# A minibinder on the strands and loop of HslJ

Our binder covers a patch of the heat shock protein HslJ from Porphyromonas cangingivalis that takes in several strands, a long loop and one side of a helix.

The target: MKQIVSSILVAAAFILTACQPKEQKTTVAELEGSWQIVKVNDVMTPDTLLDESYISFDLTLQTISGKASCNLFNASFEKDEKEADKFSFAPIATTMMACPHLDFERQILDALQSSVQVARDGEGFVLLDENGNKSIFLKAMKATSADRQ

The starting minibinder, 81 residues long: GENFYYFFNYIKYTYNNGKFKYSDEQLKIFEEFKEKAAKADTAEEVLEVFDEYIEKVKDDKLARSVLKAMRFLFVEDFINQ

Structure prediction before any mutation:
């Protein structure tokens, strides 16, 4: 009788602990590496631009770098001190080569600069702006695509 | 030289979607940097100008981050091409 009651109380405590909300907070640390940009706001990345639209996070250097369709970009970033899924980008620098995809490139850069939070999105991630809108959708990149040579 | 001045006309050192405003002092420093880097004769001299100005703004996180990002792109676009 007493052992059964103790087991029930311990099981109830474990169940309550194990039944935490379903959303596990994604951390900025999970963004380490290279990601294909597959959607920007409501716009799917055109198939012909998928290999030219990518971002790499380097948590050791605290930088992002990548390509926004035609031009390279780079910025410093910082993890939020209190919320592990939040970050900020410093102003994003870009090259300014002539590019037939400048409108899509600007959409990437605008959405990136507005991004402040990461969440899981299926097998990949999504970046969110300060209003919680989904700004940038990321899919893990195969090594050859991420290298860009 | 003029080749490096032309390069800085390609580099957009900030893409401000309304999130950042630069002080008059910061804008003056960026203009001074660009003018000095444009007079450099070699890529090594351009890097020296970057390092000089990054040190000048070491206590200004925003300005330092802009110059560091531009330096990265200069290395990638002109040196590692």
């Amino acid at each position: 009788m007493k052992q059964i009651v103790s087991s029930i109380l311990v099981a109830a405590a474990f169940i309550l602990t194990a039944c935490q909300p379903k959303e596990q907070k994604t951390t900025v640390a999970e963004l380490e590496g290279s990601w294909q940009i597959v959607k920007v706001n409501d716009v799917m990345t055109p198939d012909t631009l998928l290999d030219e639209s990518y971002i790499s996070f380097d948590l050791t250097l605290q930088t992002i770098s990548g390509k926004a369709s035609c031009n390279l970009f780079n910025a410093s970033f910082e993890k939020d001190e209190k919320e592990a899924d939040k970050f900020s980008f410093a102003p994003i620098a870009t090259t300014m080569m002539a590019c037939p995809h400048l409108d899509f490139e600007r959409q990437i850069l605008d959405a990136l600069q507005s991004s402040v939070q990461v969440a899981r999105d299926g097998e990949g991630f999504v970046l969110l702006d300060e209003n919680g809108n989904k700004s940038i959708f990321l899919k893990a990149m195969k090594a050859t695509s991420a290298d860009r040579q | 030289g003029e080749n490096f001045y032309y390069f800085f006309n390609y580099i957009k050192y900030t893409y401000n979607n309304g999130k950042f405003k630069y002080s008059d002092e910061q804008l003056k420093i960026f203009e001074e940097f660009k003018e000095k880097a444009a007079k450099a004769d070699t890529a090594e001299e351009v890097l020296e100008v970057f390092d000089e100005y990054i040190e000048k703004v070491k206590d200004d996180k925003l300005a330092r981050s802009v110059l560091k990002a531009m330096r990265f792109l200069f290395v990638e676009d002109f040196i590692n091409q």

The binder's fourth helix lies across the target's strands, around Asn74. A binder loop follows the target's loop, Ala90 to Met96, and reaches the target helix bearing Asp110 and Gln113. Every structure and binding effect here is computed, with nothing measured at the bench. Each variant makes its swaps in the incumbent, the best binder so far, and is compared with it.

## F72Y + D77Q

F72Y + D77Q is likely to benefit binding. On the fourth helix, Tyr72 keeps phenylalanine's packing against the target's Ser65 and Asn74 and adds a hydrogen bond to Ser65. Gln77 removes a charge and only grazes the target's Thr95, which binder Leu73 now reaches. Either swap could be responsible, and both enter the incumbent.

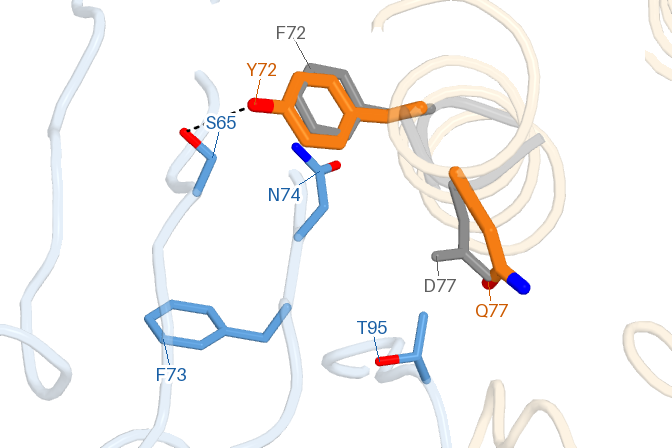
F72Y + D77Q beside target Ser65, Asn74 and Thr95, with old side chains gray, new ones orange and target residues blue. Dashes in these pictures mark polar contacts in a single prediction; the text counts only contacts that most of the models share.

## L73F + Q77M

Following L73F + Q77M, the binder is predicted to bind much more weakly. The new ring meets the same target residues as leucine, Leu72 to Asn74 and Ala93 to Thr95, while Met77 finds no lasting partner. Binder Phe20 and Val66 lose target Ala90 and Pro91, respectively, perhaps because the ring is too bulky, though the swaps are not separated.

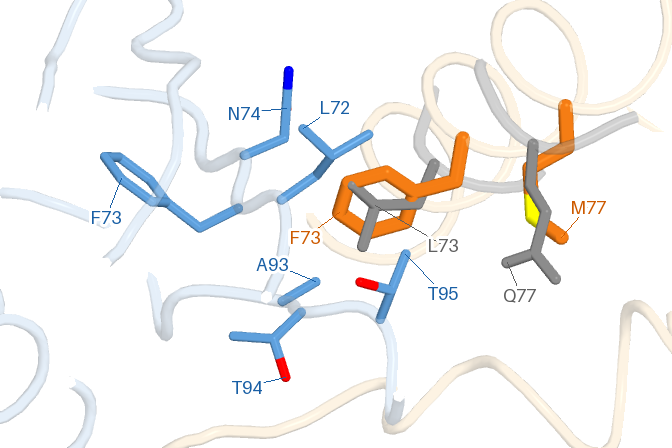
L73F + Q77M near target Leu72, Asn74 and Thr95.

## A69S

Introduced into the fourth helix, A69S is a neutral change for predicted binding. Serine packs against the target's Asn74 as alanine does, and adds a hydrogen bond that may only repay the cost of shedding water. The incumbent keeps alanine.

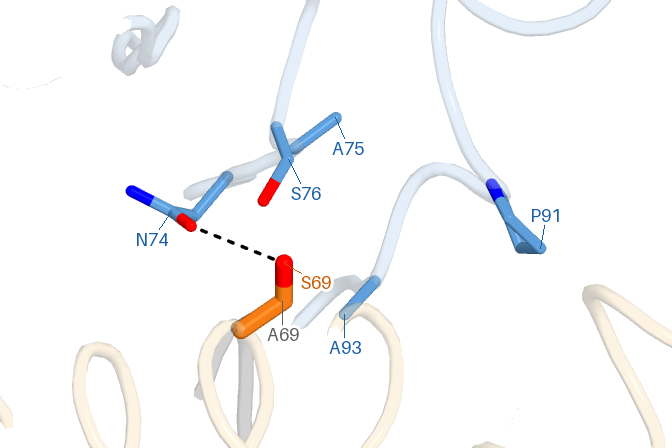
A69S beside target Asn74, Pro91 and Ala93.

## I11V + F20Y

We turn to I11V + F20Y, and the predicted call is reduced binding. Binder position 11 only brushes the target's Thr94 either way. Tyr20, also in the loop, keeps target Ala90 and Pro91 and hydrogen-bonds to the backbone of Phe89, but gives up packing on Gln113.

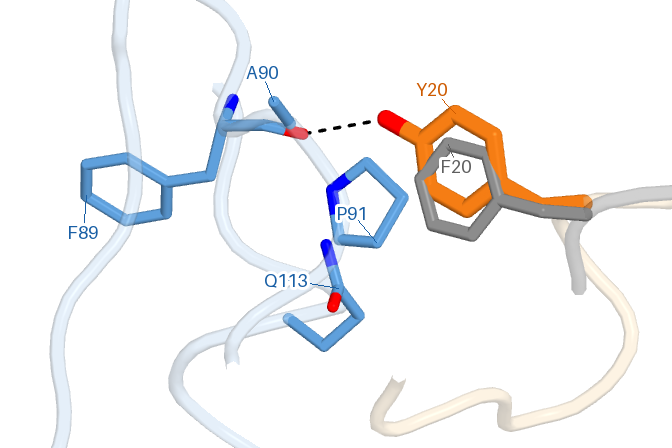
F20Y among target Phe89, Ala90, Pro91 and Gln113.

## A69L

A69L is likely to be highly detrimental to binding. Leucine leaves the target's Asn74 for Leu72, Thr94 and Thr95, and the whole binder shifts. Binder Lys61 and Arg64 find target Ser76, but Phe20 and Val66 lose contacts. Since serine is tolerated, I infer that only a small side chain fits here.

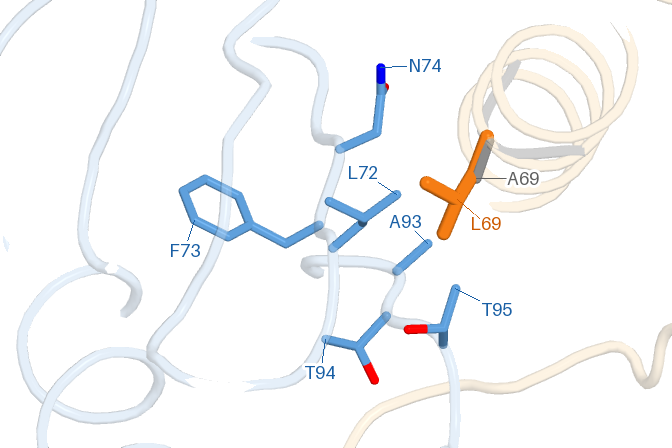
A69L near target Leu72, Asn74 and Thr94, with the old binder laid onto the new pose.

## Y13V + L73I

With Y13V + L73I, expected binding is weaker. In the binder's loop, Val13 packs against target Pro91 and Ala93, which tyrosine only skims. Ile73, however, loses target Leu72 and Thr95. That loss may outweigh the gain, though this pair alone cannot tell us.

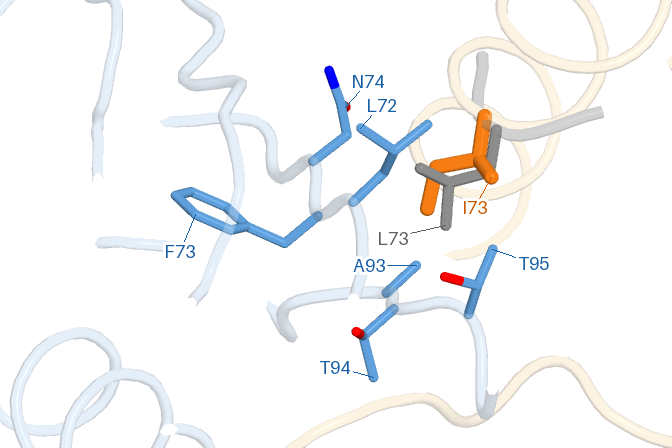
L73I among target Leu72, Asn74, Thr94 and Thr95.

## F20V + K61R

F20V + K61R is a large setback for predicted binding. Arg61, on the fourth helix, preserves lysine's salt bridge to the target's Glu78. Val20 reaches only target Pro91, where phenylalanine also covers Ala90 and Gln113, so the missing ring is my main suspect.

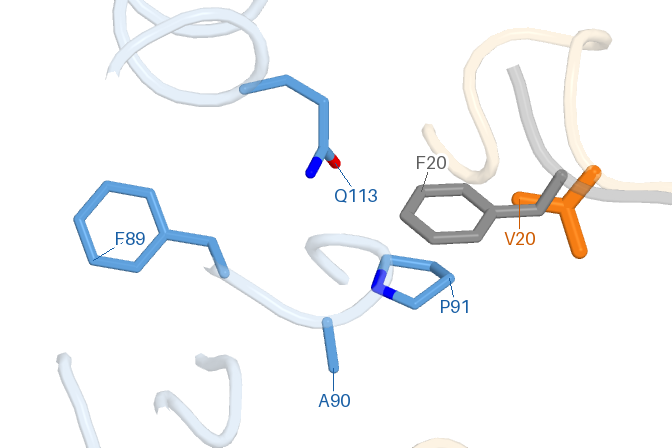
F20V with target Ala90, Pro91 and Gln113.

## Y72L + Q77F

For Y72L + Q77F, the prediction is reduced binding. The binder's Leu72 touches target Thr63 and Asn74 but loses both the packing and the hydrogen bond at Ser65, and binder Ala69 leaves Asn74. Phe77, like glutamine, hardly meets target Thr95, so its ring seems to offer little in return.

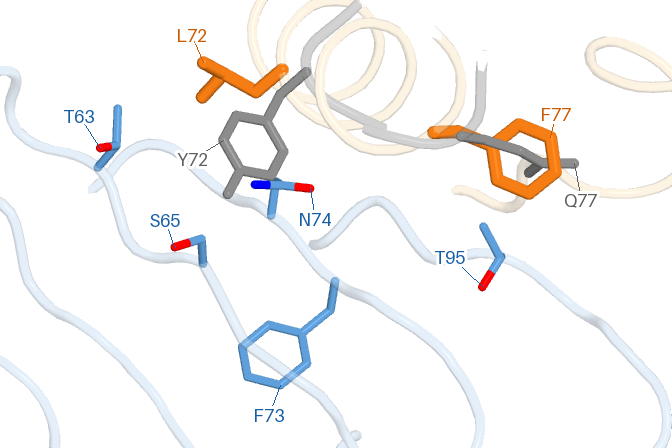
Y72L + Q77F near target Thr63, Ser65, Asn74 and Thr95.

## L62Y + K68R

L62Y + K68R, both on the fourth helix, is likely to do great harm to binding. Tyr62 rests on the target's Pro91 just as leucine does, and Arg68 loses lysine's faint touch on target Asn74. These small differences do not explain so large a drop.

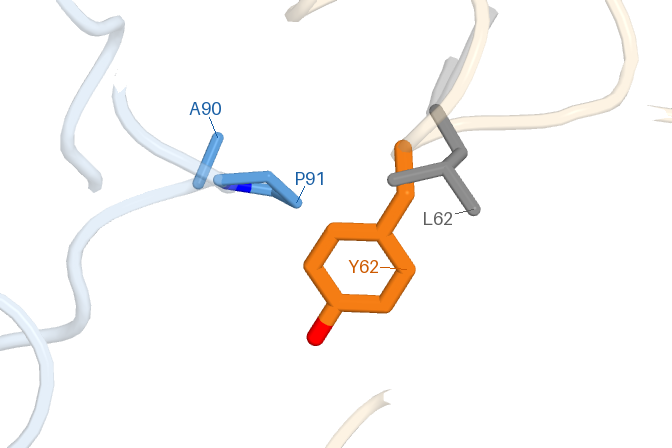
L62Y beside target Ala90 and Pro91.

## F20Y

Following F20Y alone, the binder is expected to bind more weakly. Again it gains a hydrogen bond to the target's Phe89 backbone and loses Gln113. So this swap hurts without I11V, perhaps because satisfying the hydroxyl draws the ring out of its best position.

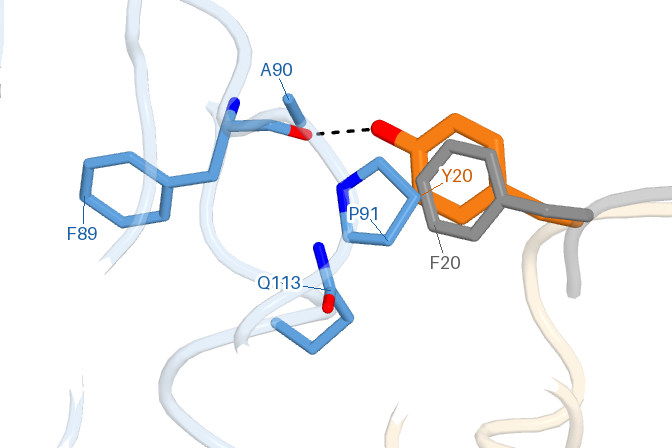
F20Y with target Phe89, Pro91 and Gln113.

## K12S + V66A

K12S + V66A sets predicted binding back. In the loop, Ser12 loses lysine's backbone hydrogen bond with target Thr94 and its packing on Met96. On the helix, Ala66 falls short of target Pro91. Binder Tyr10 and Ile11 gain contacts nearby, apparently too little to compensate, and either swap could carry the cost.

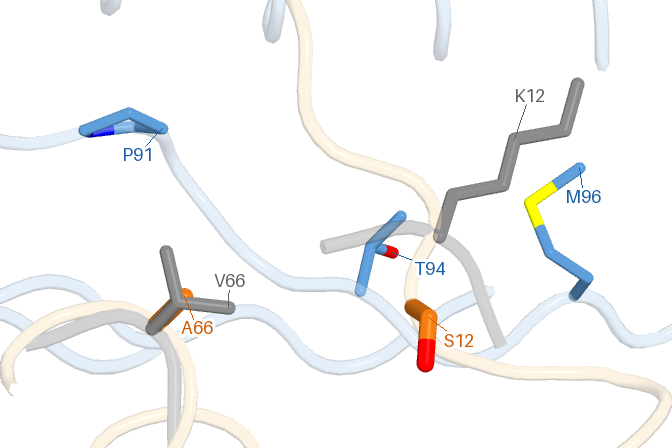
K12S + V66A near target Pro91, Thr94 and Met96.

## F20M

Our predicted call on F20M is sharply reduced binding. Methionine holds none of phenylalanine's contacts with target Ala90, Pro91 and Gln113, and binder Lys12 comes near the like-charged target Arg106. Being hydrophobic seems insufficient here: a flat, rigid ring probably fits better than a flexible chain.

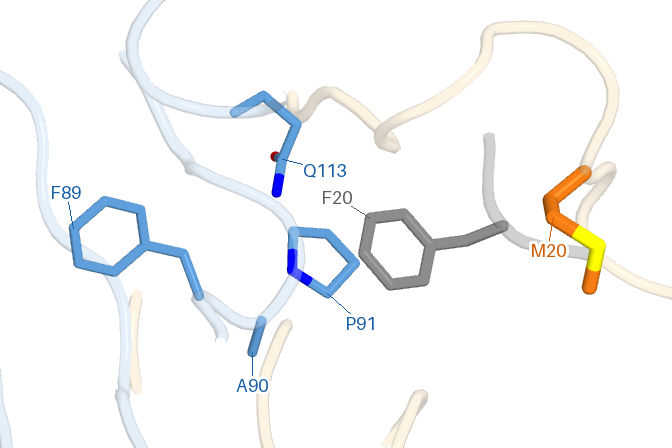
F20M with target Ala90, Pro91 and Gln113.

## T14G + N16L

T14G + N16L is likely to favor binding. Where threonine scarcely meets the target's Ile92, Gly14 forms a backbone-to-backbone hydrogen bond with it, perhaps because glycine lets the loop bend more freely. Asn16 has no stable partner, whereas Leu16 packs on target Gln113 and Ser114 and hydrogen-bonds through its backbone to Asp110. Credit belongs to the pair, which joins the incumbent.

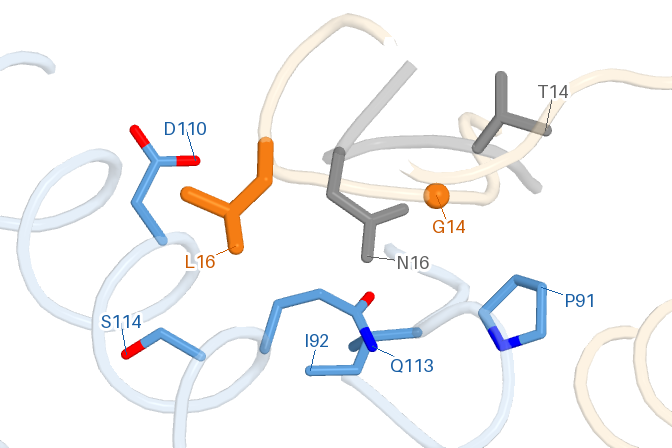
T14G + N16L beside target Ile92, Asp110, Gln113 and Ser114.

## I11T + Y15H

After I11T + Y15H, modelled binding is weaker. Binder Tyr15 packs on target Thr94, Leu109 and Gln113, with a backbone hydrogen bond to Gln113, and histidine keeps none of this. Binder Leu16 also loses Ser114. Thr11 stays marginal, like isoleucine, so the smaller, more polar ring is the likelier cause.

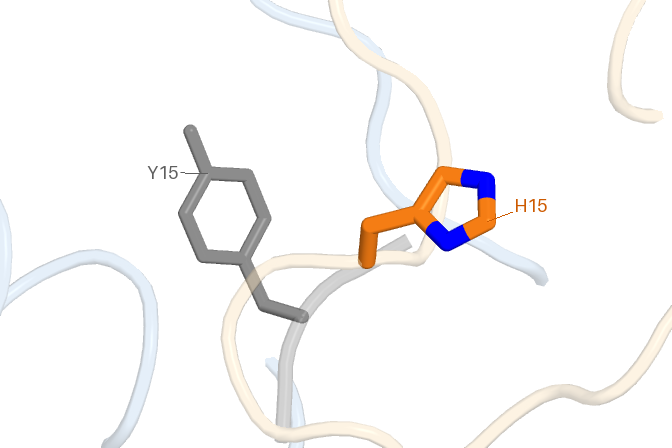
Y15H, with the old binder laid onto the new pose and no target residue close enough to draw.

## L16Y

Introduced into the loop, L16Y is an improvement for predicted binding and gives us a new incumbent. Tyrosine has leucine's partners on the target helix: Asp110 through its backbone, Gln113 and Ser114 by packing. Those contacts do not explain the gain, though a broad ring with a polar tip may suit this polar surface.

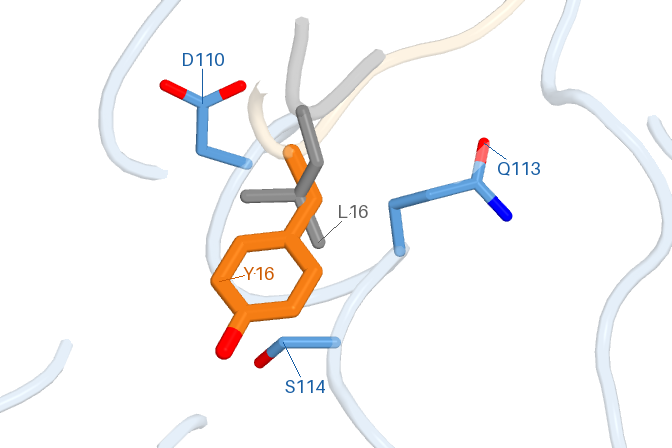
L16Y against target Asp110, Gln113 and Ser114.

## Y10N + Y13F

Next is Y10N + Y13F, predicted to reduce binding greatly. On the binder's first helix, Asn10 turns a glancing contact with target Met96 into a backbone hydrogen bond. But Phe13 loosens from target Ala93, and binder Tyr22 leaves Pro91. The loop may sit less well, though we cannot single out either swap.

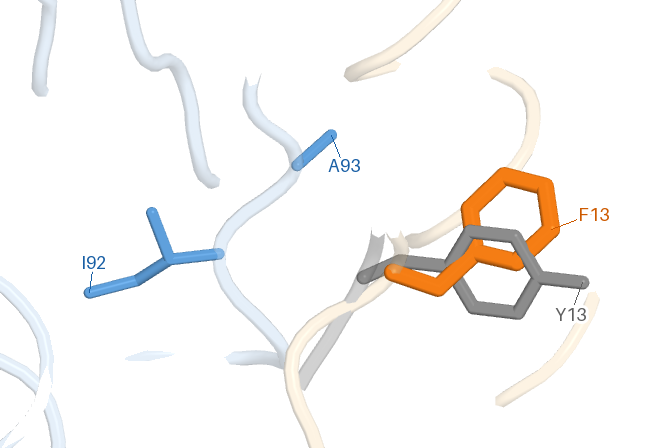
Y13F near target Ile92 and Ala93.

## F7V + Y10F

F7V + Y10F is likely to be very damaging to binding. Val7 loses a light touch on target Thr95, and binder Tyr13 leaves Ala93, while Phe10 gains packing and a backbone hydrogen bond with target Met96. The contacts hardly account for the drop. These first-helix aromatics may support the binder's own fold.

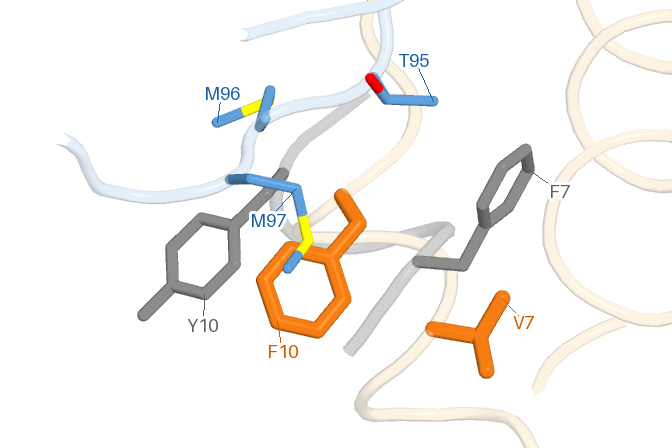
F7V + Y10F near target Thr95, Met96 and Met97.

## L73I

Following L73I alone, the binder is predicted to bind more weakly. Isoleucine keeps most of leucine's partners but again loses the target's Thr95, which binder Ile11 picks up. With the same atoms branched differently, it probably fits less well between strand and loop, and it is also less suited to a helix.

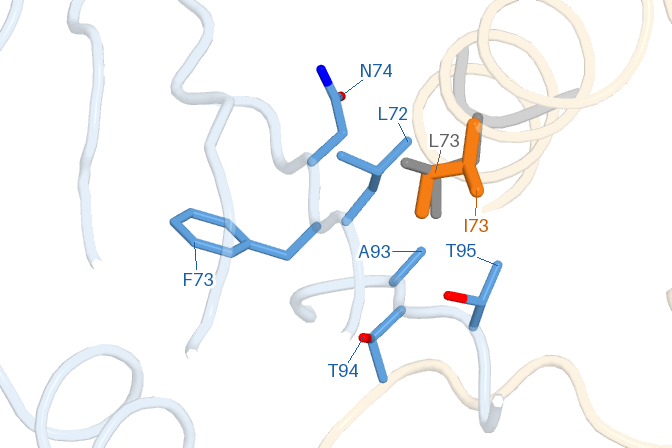
L73I among target Leu72, Asn74, Ala93 and Thr95.

## What this target asks of a binder

The best design carries T14G + N16Y + F72Y + D77Q. It is predicted to bind far better than the start, with a confidently modelled interface.

Its sequence: GENFYYFFNYIKYGYYNGKFKYSDEQLKIFEEFKEKAAKADTAEEVLEVFDEYIEKVKDDKLARSVLKAMRYLFVEQFINQ

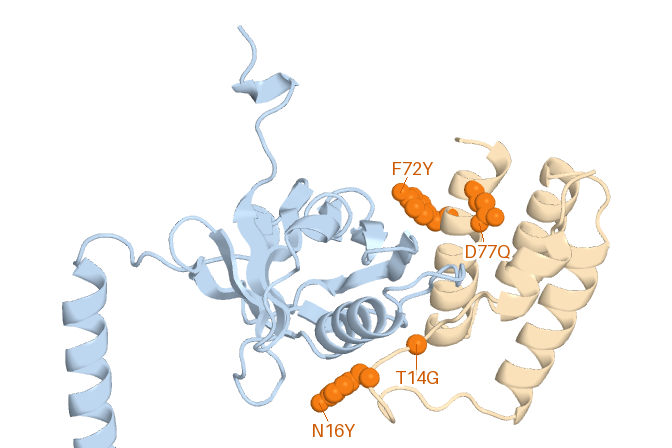
The final complex, with the target pale blue, the binder pale orange and side chains that differ from the start as orange spheres.

In the binder's loop, the predictions favor backbone pairing, from Lys12 to target Thr94 and from Gly14 to target Ile92. They favor aromatic rings beyond that: Tyr15 and Tyr16 against the target helix, and Phe20 spanning target Ala90, Pro91 and Gln113. Binder Tyr22, Leu62 and Val66 complete the hydrophobic cover of Pro91.

On the fourth helix, they favor leucine at 73 and a small residue, alanine or serine, at 69. The design also keeps a positive charge at 61, facing target Glu78, and tyrosine at 72, arriving with Gln77. That tyrosine still packs on target Ser65 and Asn74, although its hydrogen bond is absent from the final model.

The predictions argue against bulk at 69, isoleucine at 73, and tyrosine or methionine at 20. From paired swaps only, they also discourage replacing Tyr10 or Tyr15, shrinking Phe20 or putting a ring at 73. Several variants add a hydrogen bond without improving predicted binding, so the models favor such additions mainly where the surrounding packing survives.